# A nanobody against a TusA family sulfurtransferase

A cysteine set between two prolines marks this site on the target, a TusA family sulfurtransferase protein from Acinetobacter. All structures and binding effects here are computed, not measured.

Target: MIHPHHIVDARQQPCPMPILMLKRALKSLAKGQIILVQSTDPHSQQDLTHFCQVQGLTIHHSEVQHDEFYYYIES

Starting nanobody: EVQLVESGGGLVQTGGSLRLSCTASGSISKFAGMGWYRQVPGTQYELVAGINSYGTLMYEDSVKGRFTISRDNAKNTLYLQMNSLKPEDTGMYYCAGFDLPTVKESWGQGTQVTVSS

Predicted structure:
């Protein structure tokens, strides 16, 4: 089980809001911390993957449960 | 850099209507999302209405059924039709656009909406 240092609850937020909320949270976190982003927009996988790629961030794990999307991202 | 300019604000009586326009200096189709935000005095900006490139609409609960967001890509313009206006709708209204992948933000300078009793 991955234990996040911070949770970004972006459920019920359409794209690009989950990415904006992640971007804001990253400003306050130290490198190497795990952020859980929760989303209900299926487009979030493509958009978060692209964001993390250009920012040099790693998505360690992602999963879908009960039509919700979970992303574990290292800052 | 795309510039956004709002217009259409003004003074209107309770129950009245206004149509806000946000004209872009470039193509608005580049934005992954656009929206109208308002500033309540002494507070942060709050989303009033949003539209994204997938066609998803979002409205603040207090404006649902009264406000309609729309965009015209040919005119590079975002609209907010505001009906059944109430005094609590008074505020400075800002147009914003958000570009992927880093969510680069573009903001207008705002247009004042004042709803009198």

Numbering is sequential along each chain, with no antibody scheme. Every swap is in the nanobody and is compared with the running best.

## CDR3 and the target's helices

Pro101 in CDR3 rests against the target's His50 and Val54. Is p.Pro101Lys predicted to strengthen or weaken binding?

It is predicted to strengthen it, and the swap is kept. The Lys101 backbone hydrogen-bonds to His50, and the pose shifts. The binder's Tyr37 bonds to target Arg24, and its Leu47 and Met58 reach target Met17, though some CDR3 contacts are lost. Removing proline's ring may let the loop resettle.

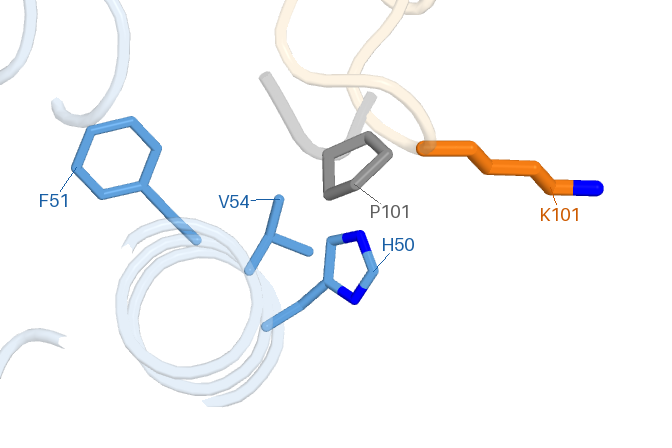
The p.Pro101Lys swap near target His50, Phe51 and Val54, with the old side chain gray, the new one orange and target residues blue. Here and below, any dashes link polar atoms that lie close in one sampled model; some don't hold up in repeat predictions, and the text doesn't count them.

Val103 now touches the target's Lys23, Phe51 and Val54. Does p.Val103Ser make the nanobody a weaker binder?

Yes, it is predicted to be weaker. Serine retains only Phe51, and the binder's Leu100 loses its backbone bond to target His50. A small polar group probably covers this largely nonpolar patch poorly.

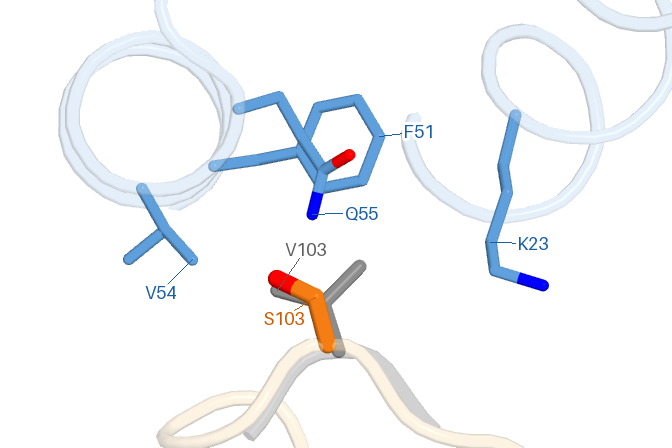
The p.Val103Ser swap beside target Lys23, Phe51, Val54 and Gln55.

Besides bonding to His50, Leu100 lies against the target's Ile19 and Asp47. Can you tell whether p.Leu100Ser improves or worsens binding?

It greatly worsens predicted binding. The backbone bond survives, but both packing contacts go, as do the links from binder Ala32 and Tyr37 to target Pro16 and Arg24. In this pose, leucine's bulk seems to steady the interface.

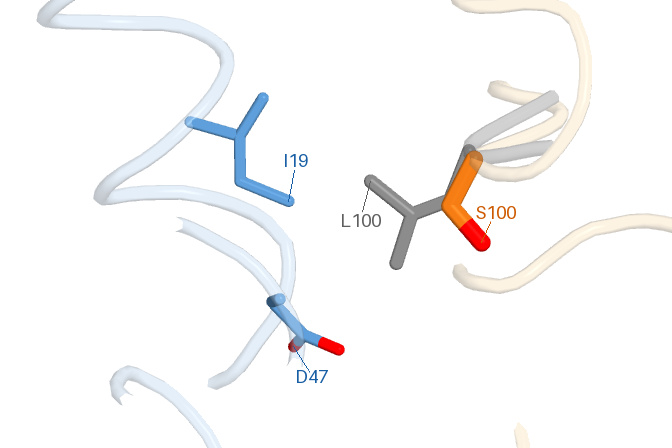
The p.Leu100Ser swap beside target Ile19 and Asp47.

Phe98 in CDR3 covers the target's Pro16, Ile19 and Leu20. With p.Phe98His, is binding tightened or loosened?

It is much loosened in the prediction, with no reliable placement for the nanobody. Histidine keeps a ring but is more polar, which likely suits these three nonpolar partners badly.

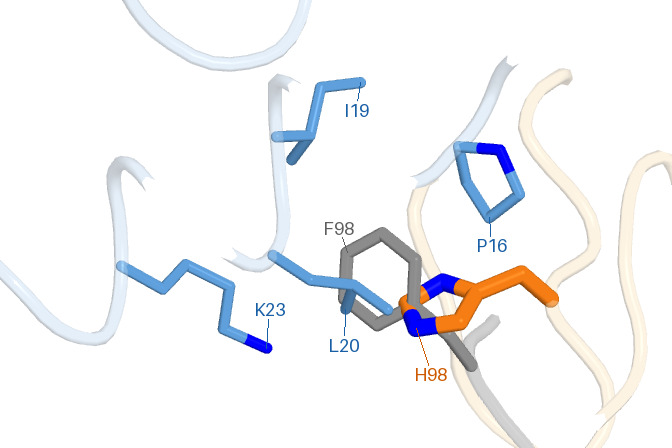
The p.Phe98His swap with target Pro16, Ile19, Leu20 and Lys23.

Met58 in CDR2 touches the target's Pro14 and Met17, Lys101 bonds to its His50, and Val103 meets its Lys23, Phe51 and Val54. What do p.Met58Phe, p.Lys101Arg and p.Val103Leu together do to the complex?

They are expected to weaken it. Phe58 trades Met17 for target Gln13, Leu103 trades Lys23 for target Gln55, and Arg101 only grazes His50. The binder's Leu100 also loses Ile19 and its His50 bond. No single swap can be blamed.

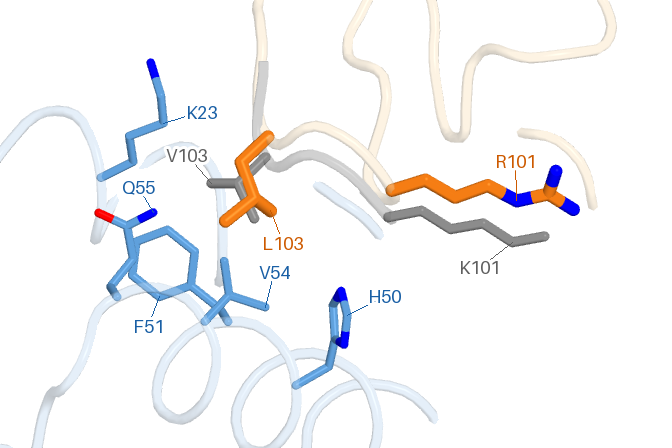
The p.Val103Leu and p.Lys101Arg swaps near target Lys23, His50, Phe51, Val54 and Gln55.

## Around the target's Pro16

Ala32 in CDR1 sits against the target's Pro16. Should p.Ala32Asp be considered a gain-of-binding variant?

No, it is predicted to lose a great deal, and its pose becomes uncertain. Pressing a carboxylate against a proline ring probably costs it water without supplying a partner.

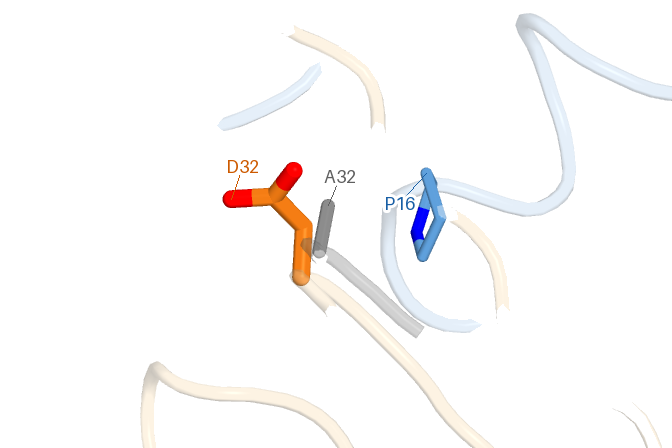
The p.Ala32Asp swap beside target Pro16.

Phe98 covers the target's Pro16, Ile19 and Leu20, Leu100 meets its Ile19, Asp47 and His50, and Val103 touches its Lys23, Phe51 and Val54. Are p.Phe98Leu, p.Leu100Val and p.Val103Ile together predicted to strengthen or weaken binding?

They are predicted to weaken it. Leu98 keeps all its partners and Ile103 exchanges Val54 for His50, but Val100 merely brushes His50. The shorter side chain at 100 is a plausible cause, though it is not isolated.

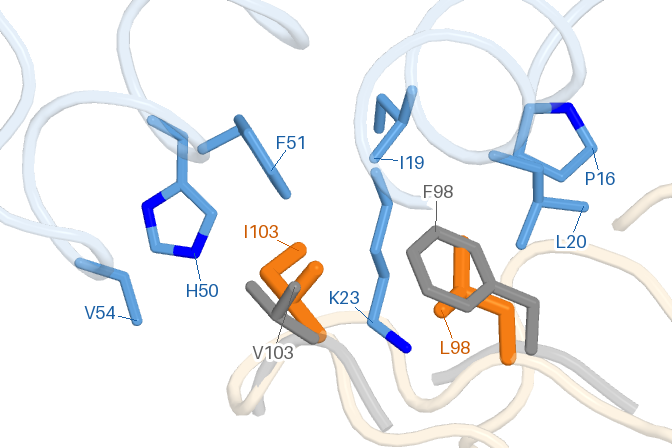
The p.Val103Ile and p.Phe98Leu swaps among target Pro16, Ile19, Leu20, Lys23 and Phe51.

Gly33 in CDR1 hardly reaches the target's Pro16. Does p.Gly33Leu make the nanobody a weaker binder?

No, it is predicted to be a stronger one, and it becomes the running best. Leucine nestles against Pro16, probably filling space that glycine leaves empty. The gain comes even though binder Tyr37 and Tyr54 lose their contacts with target Arg24 and Cys15.

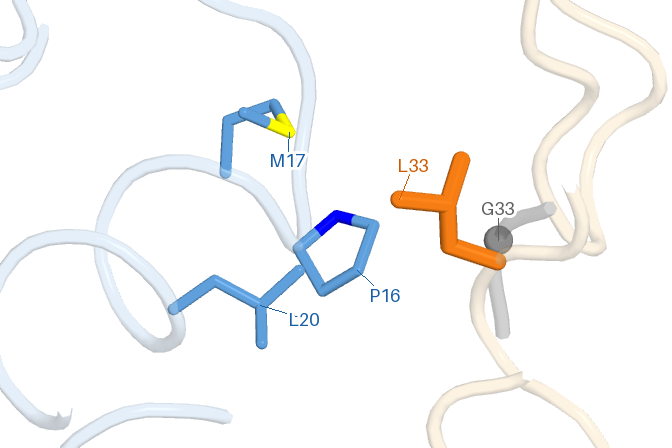
The p.Gly33Leu swap near target Pro16, Met17 and Leu20.

## CDR2, CDR3 and the target's charged residues

Tyr54 in CDR2 touches the target's His43, and Val103 its Lys23, Phe51 and Val54. Glu105 in CDR3 lies against target Leu20 and forms salt bridges with Lys23 and Arg24. Do p.Tyr54Phe, p.Val103Leu and p.Glu105Lys together improve or worsen binding?

They worsen predicted binding. Phe54 adds target Cys15, Leu103 trades Lys23 for target Gln55, and the binder's Gln44 bonds to Arg24, but Lys105 loses both salt bridges. Placing a positive charge near two others is a likely cost, although the other swaps may contribute.

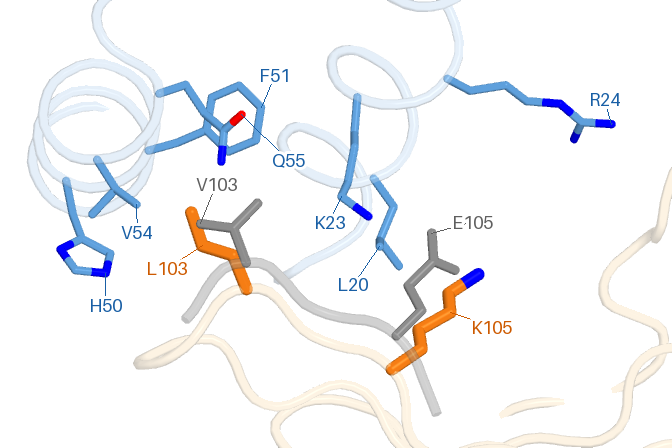
The p.Val103Leu and p.Glu105Lys swaps near target Leu20, Lys23, Arg24, Phe51 and Gln55.

Tyr54 still touches the target's His43, Phe98 its Pro16, Ile19 and Leu20, and Val103 its Lys23, Phe51 and Val54. With p.Tyr54Arg, p.Phe98Leu and p.Val103Trp, is binding tightened or loosened?

It is tightened, by the look of the model, and all three swaps carry forward. Arg54 keeps His43 and forms a salt bridge with target Asp41, while Leu98 meets Pro16 and Lys23. Trp103 spans the target's Pro16, Ile19, Asp47 and Phe51, hydrogen-bonds to its His50 and makes a backbone bond to Lys23. The large ring appears to take over from the binder's Leu100, which loses Ile19, Asp47 and its His50 bond. The credit belongs to the three swaps jointly.

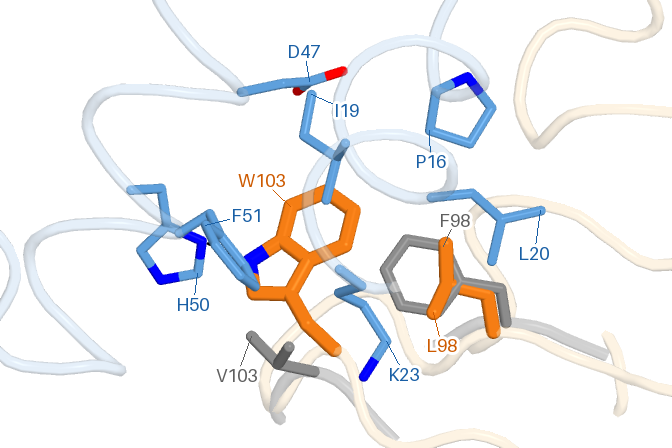
The p.Val103Trp and p.Phe98Leu swaps among target Pro16, Ile19, Lys23, Asp47, His50 and Phe51.

Leu100 now only skims the target's His50. What does p.Leu100Glu do to the strength of the complex?

Nothing notable is predicted, so leucine stays. Glutamate is just as peripheral, although the binder's Trp103 loses target Pro16. A position that mattered earlier seems tolerant once its packing role has passed elsewhere.

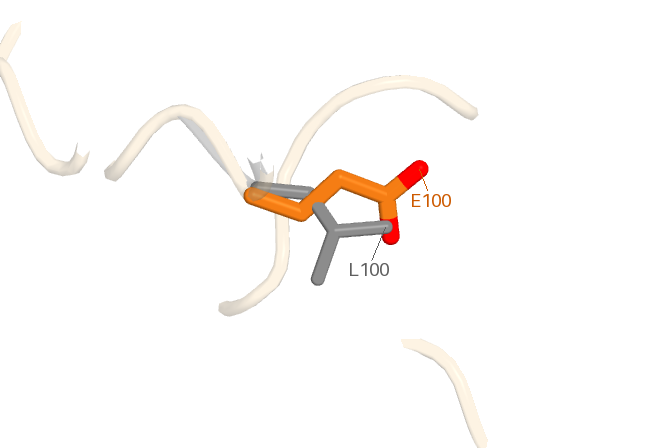
The p.Leu100Glu swap, with no target residue near enough to draw.

Leu33 touches the target's Pro16, Arg54 its Asp41 and His43, and Leu98 its Pro16 and Lys23. Should the combination of p.Leu33Tyr, p.Arg54Ser and p.Leu98Asp be considered a gain-of-binding variant?

No, predicted binding falls sharply and no dependable pose emerges. Tyrosine may crowd Pro16, serine cannot form the salt bridge, and aspartate brings charge to a nonpolar contact. Any of these could be responsible.

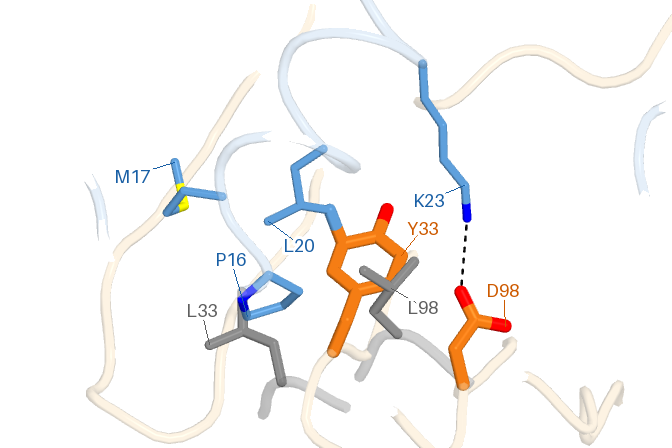
The p.Leu33Tyr and p.Leu98Asp swaps with target Pro16, Met17, Leu20 and Lys23.

## CDR3 and its neighbours

Lys101 now lies at the fringe of the target's His50 and Val54. Is p.Lys101Asn predicted to strengthen or weaken binding?

Neither, as predicted binding stays about the same, and lysine remains. Asparagine makes the same faint contacts, suggesting that the charge here matters little in this design.

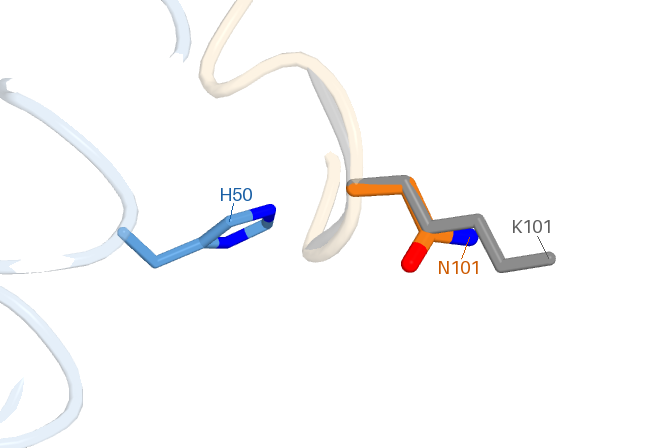
The p.Lys101Asn swap near target His50.

Leu98 rests against the target's Pro16 and Lys23. Does p.Leu98Lys make the nanobody a weaker binder?

Yes, it is predicted to be far weaker, with no trustworthy placement. Lysine would put a positive charge at a nonpolar contact close to Lys23. As with histidine earlier, polarity seems unwelcome here.

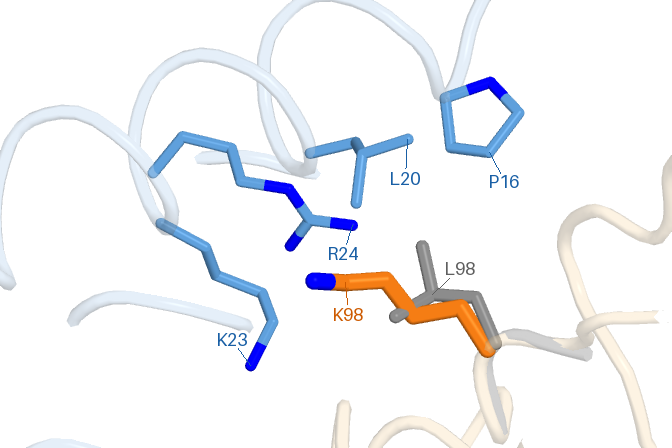
The p.Leu98Lys variant laid onto the earlier design's pose, with target Pro16, Leu20, Lys23 and Arg24.

Asn52 in CDR2 hydrogen-bonds to the backbone of target Cys15, Leu100 skims target His50, and Glu105 pairs with target Lys23 and Arg24. Can you tell whether p.Asn52Phe, p.Leu100Ser and p.Glu105Gln together improve or worsen binding?

They severely worsen predicted binding and leave the pose unresolved. Phenylalanine's side chain cannot make the hydrogen bond, and glutamine lacks the charge for salt bridges. Since position 100 has just tolerated glutamate, the other two swaps are likelier causes.

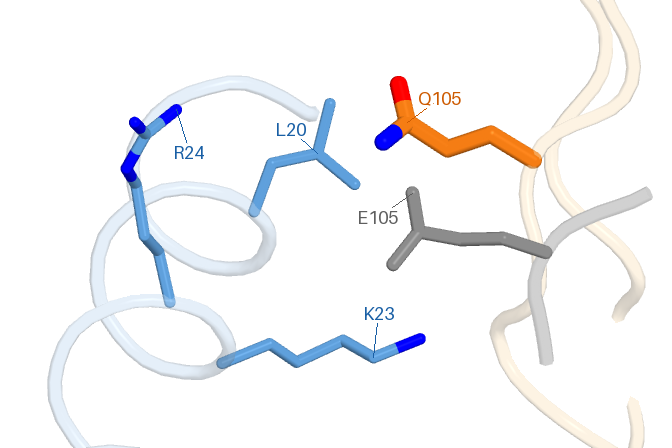
The p.Glu105Gln swap with target Leu20, Lys23 and Arg24.

Arg54 meets the target's Asp41 and His43, Thr102 in CDR3 brushes its Val54 and Gln55, and Glu105 pairs with its Lys23 and Arg24. With p.Arg54Phe, p.Thr102Ile and p.Glu105Val, is binding tightened or loosened?

It is greatly loosened in the model, which cannot place the nanobody with confidence. Removing both salt-bridging side chains is a plausible reason, though the swaps' separate effects are unknown.

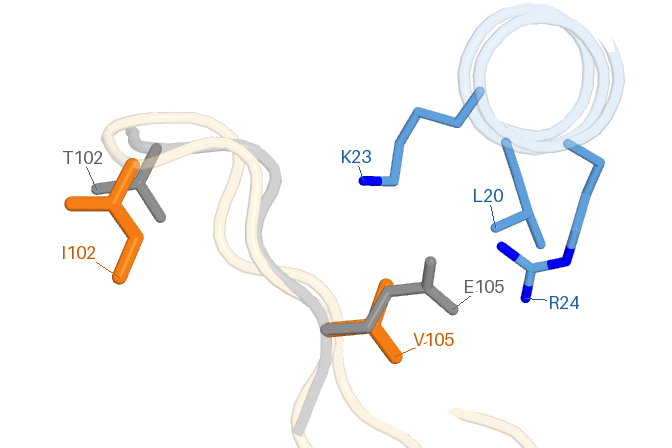
The p.Glu105Val and p.Thr102Ile swaps laid onto the earlier design's pose, with target Leu20, Lys23 and Arg24.

Leu98 still touches the target's Pro16 and Lys23. What does p.Leu98Ile do to the strength of the complex?

It is expected to weaken it. Isoleucine contacts target Leu20 instead, while binder Arg54 loses its bridge to target Asp41 and Glu105 its bridge to Arg24. Branching nearer the backbone may nudge the whole fit, so shape appears to matter as well as nonpolar character.

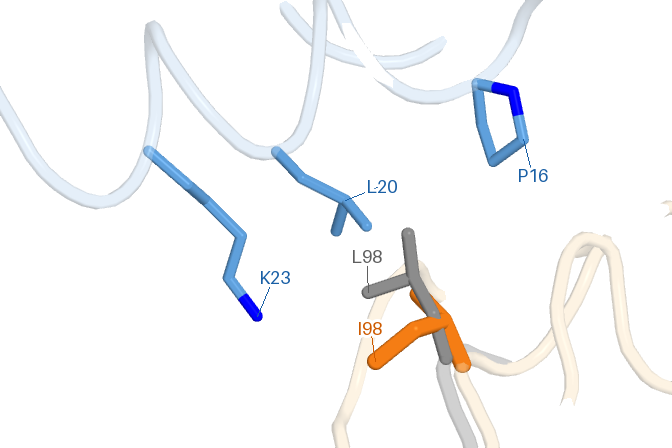
The p.Leu98Ile swap beside target Pro16, Leu20 and Lys23.

## What this target wants

The best design overall carries p.Gly33Leu, p.Tyr54Arg, p.Phe98Leu, p.Pro101Lys and p.Val103Trp. It is predicted to bind far better than the start, with a confidently modelled interface.

Final nanobody: EVQLVESGGGLVQTGGSLRLSCTASGSISKFALMGWYRQVPGTQYELVAGINSRGTLMYEDSVKGRFTISRDNAKNTLYLQMNSLKPEDTGMYYCAGLDLKTWKESWGQGTQVTVSS

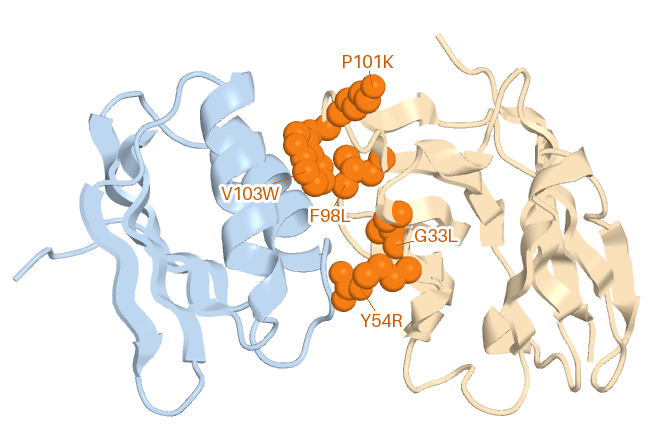
The whole final complex, with the target pale blue, the binder pale orange and side chains that differ from the start as orange spheres.

The predictions favor a nonpolar enclosure for the target's Pro16, made from the binder's Ala32, Leu33, Leu98 and Trp103. The tryptophan also reaches across the target's helices to Ile19, Asp47, His50 and Phe51. Around this centre, binder Tyr37, Leu47, Thr56 and Met58 cover target Leu20, Met17 and Pro14.

They also favor matched polar partners, although these are only tested in combined swaps: binder Arg54 for target Asp41, Glu105 for Lys23 and Arg24, and Asn52 for the Cys15 backbone. Binder positions 100 and 101 look tolerant in the final pose.

The things to avoid are an acid at binder position 32, polar or charged side chains at 98, isoleucine in place of Leu98, a small polar residue at 103, and changes that strip away the salt bridges.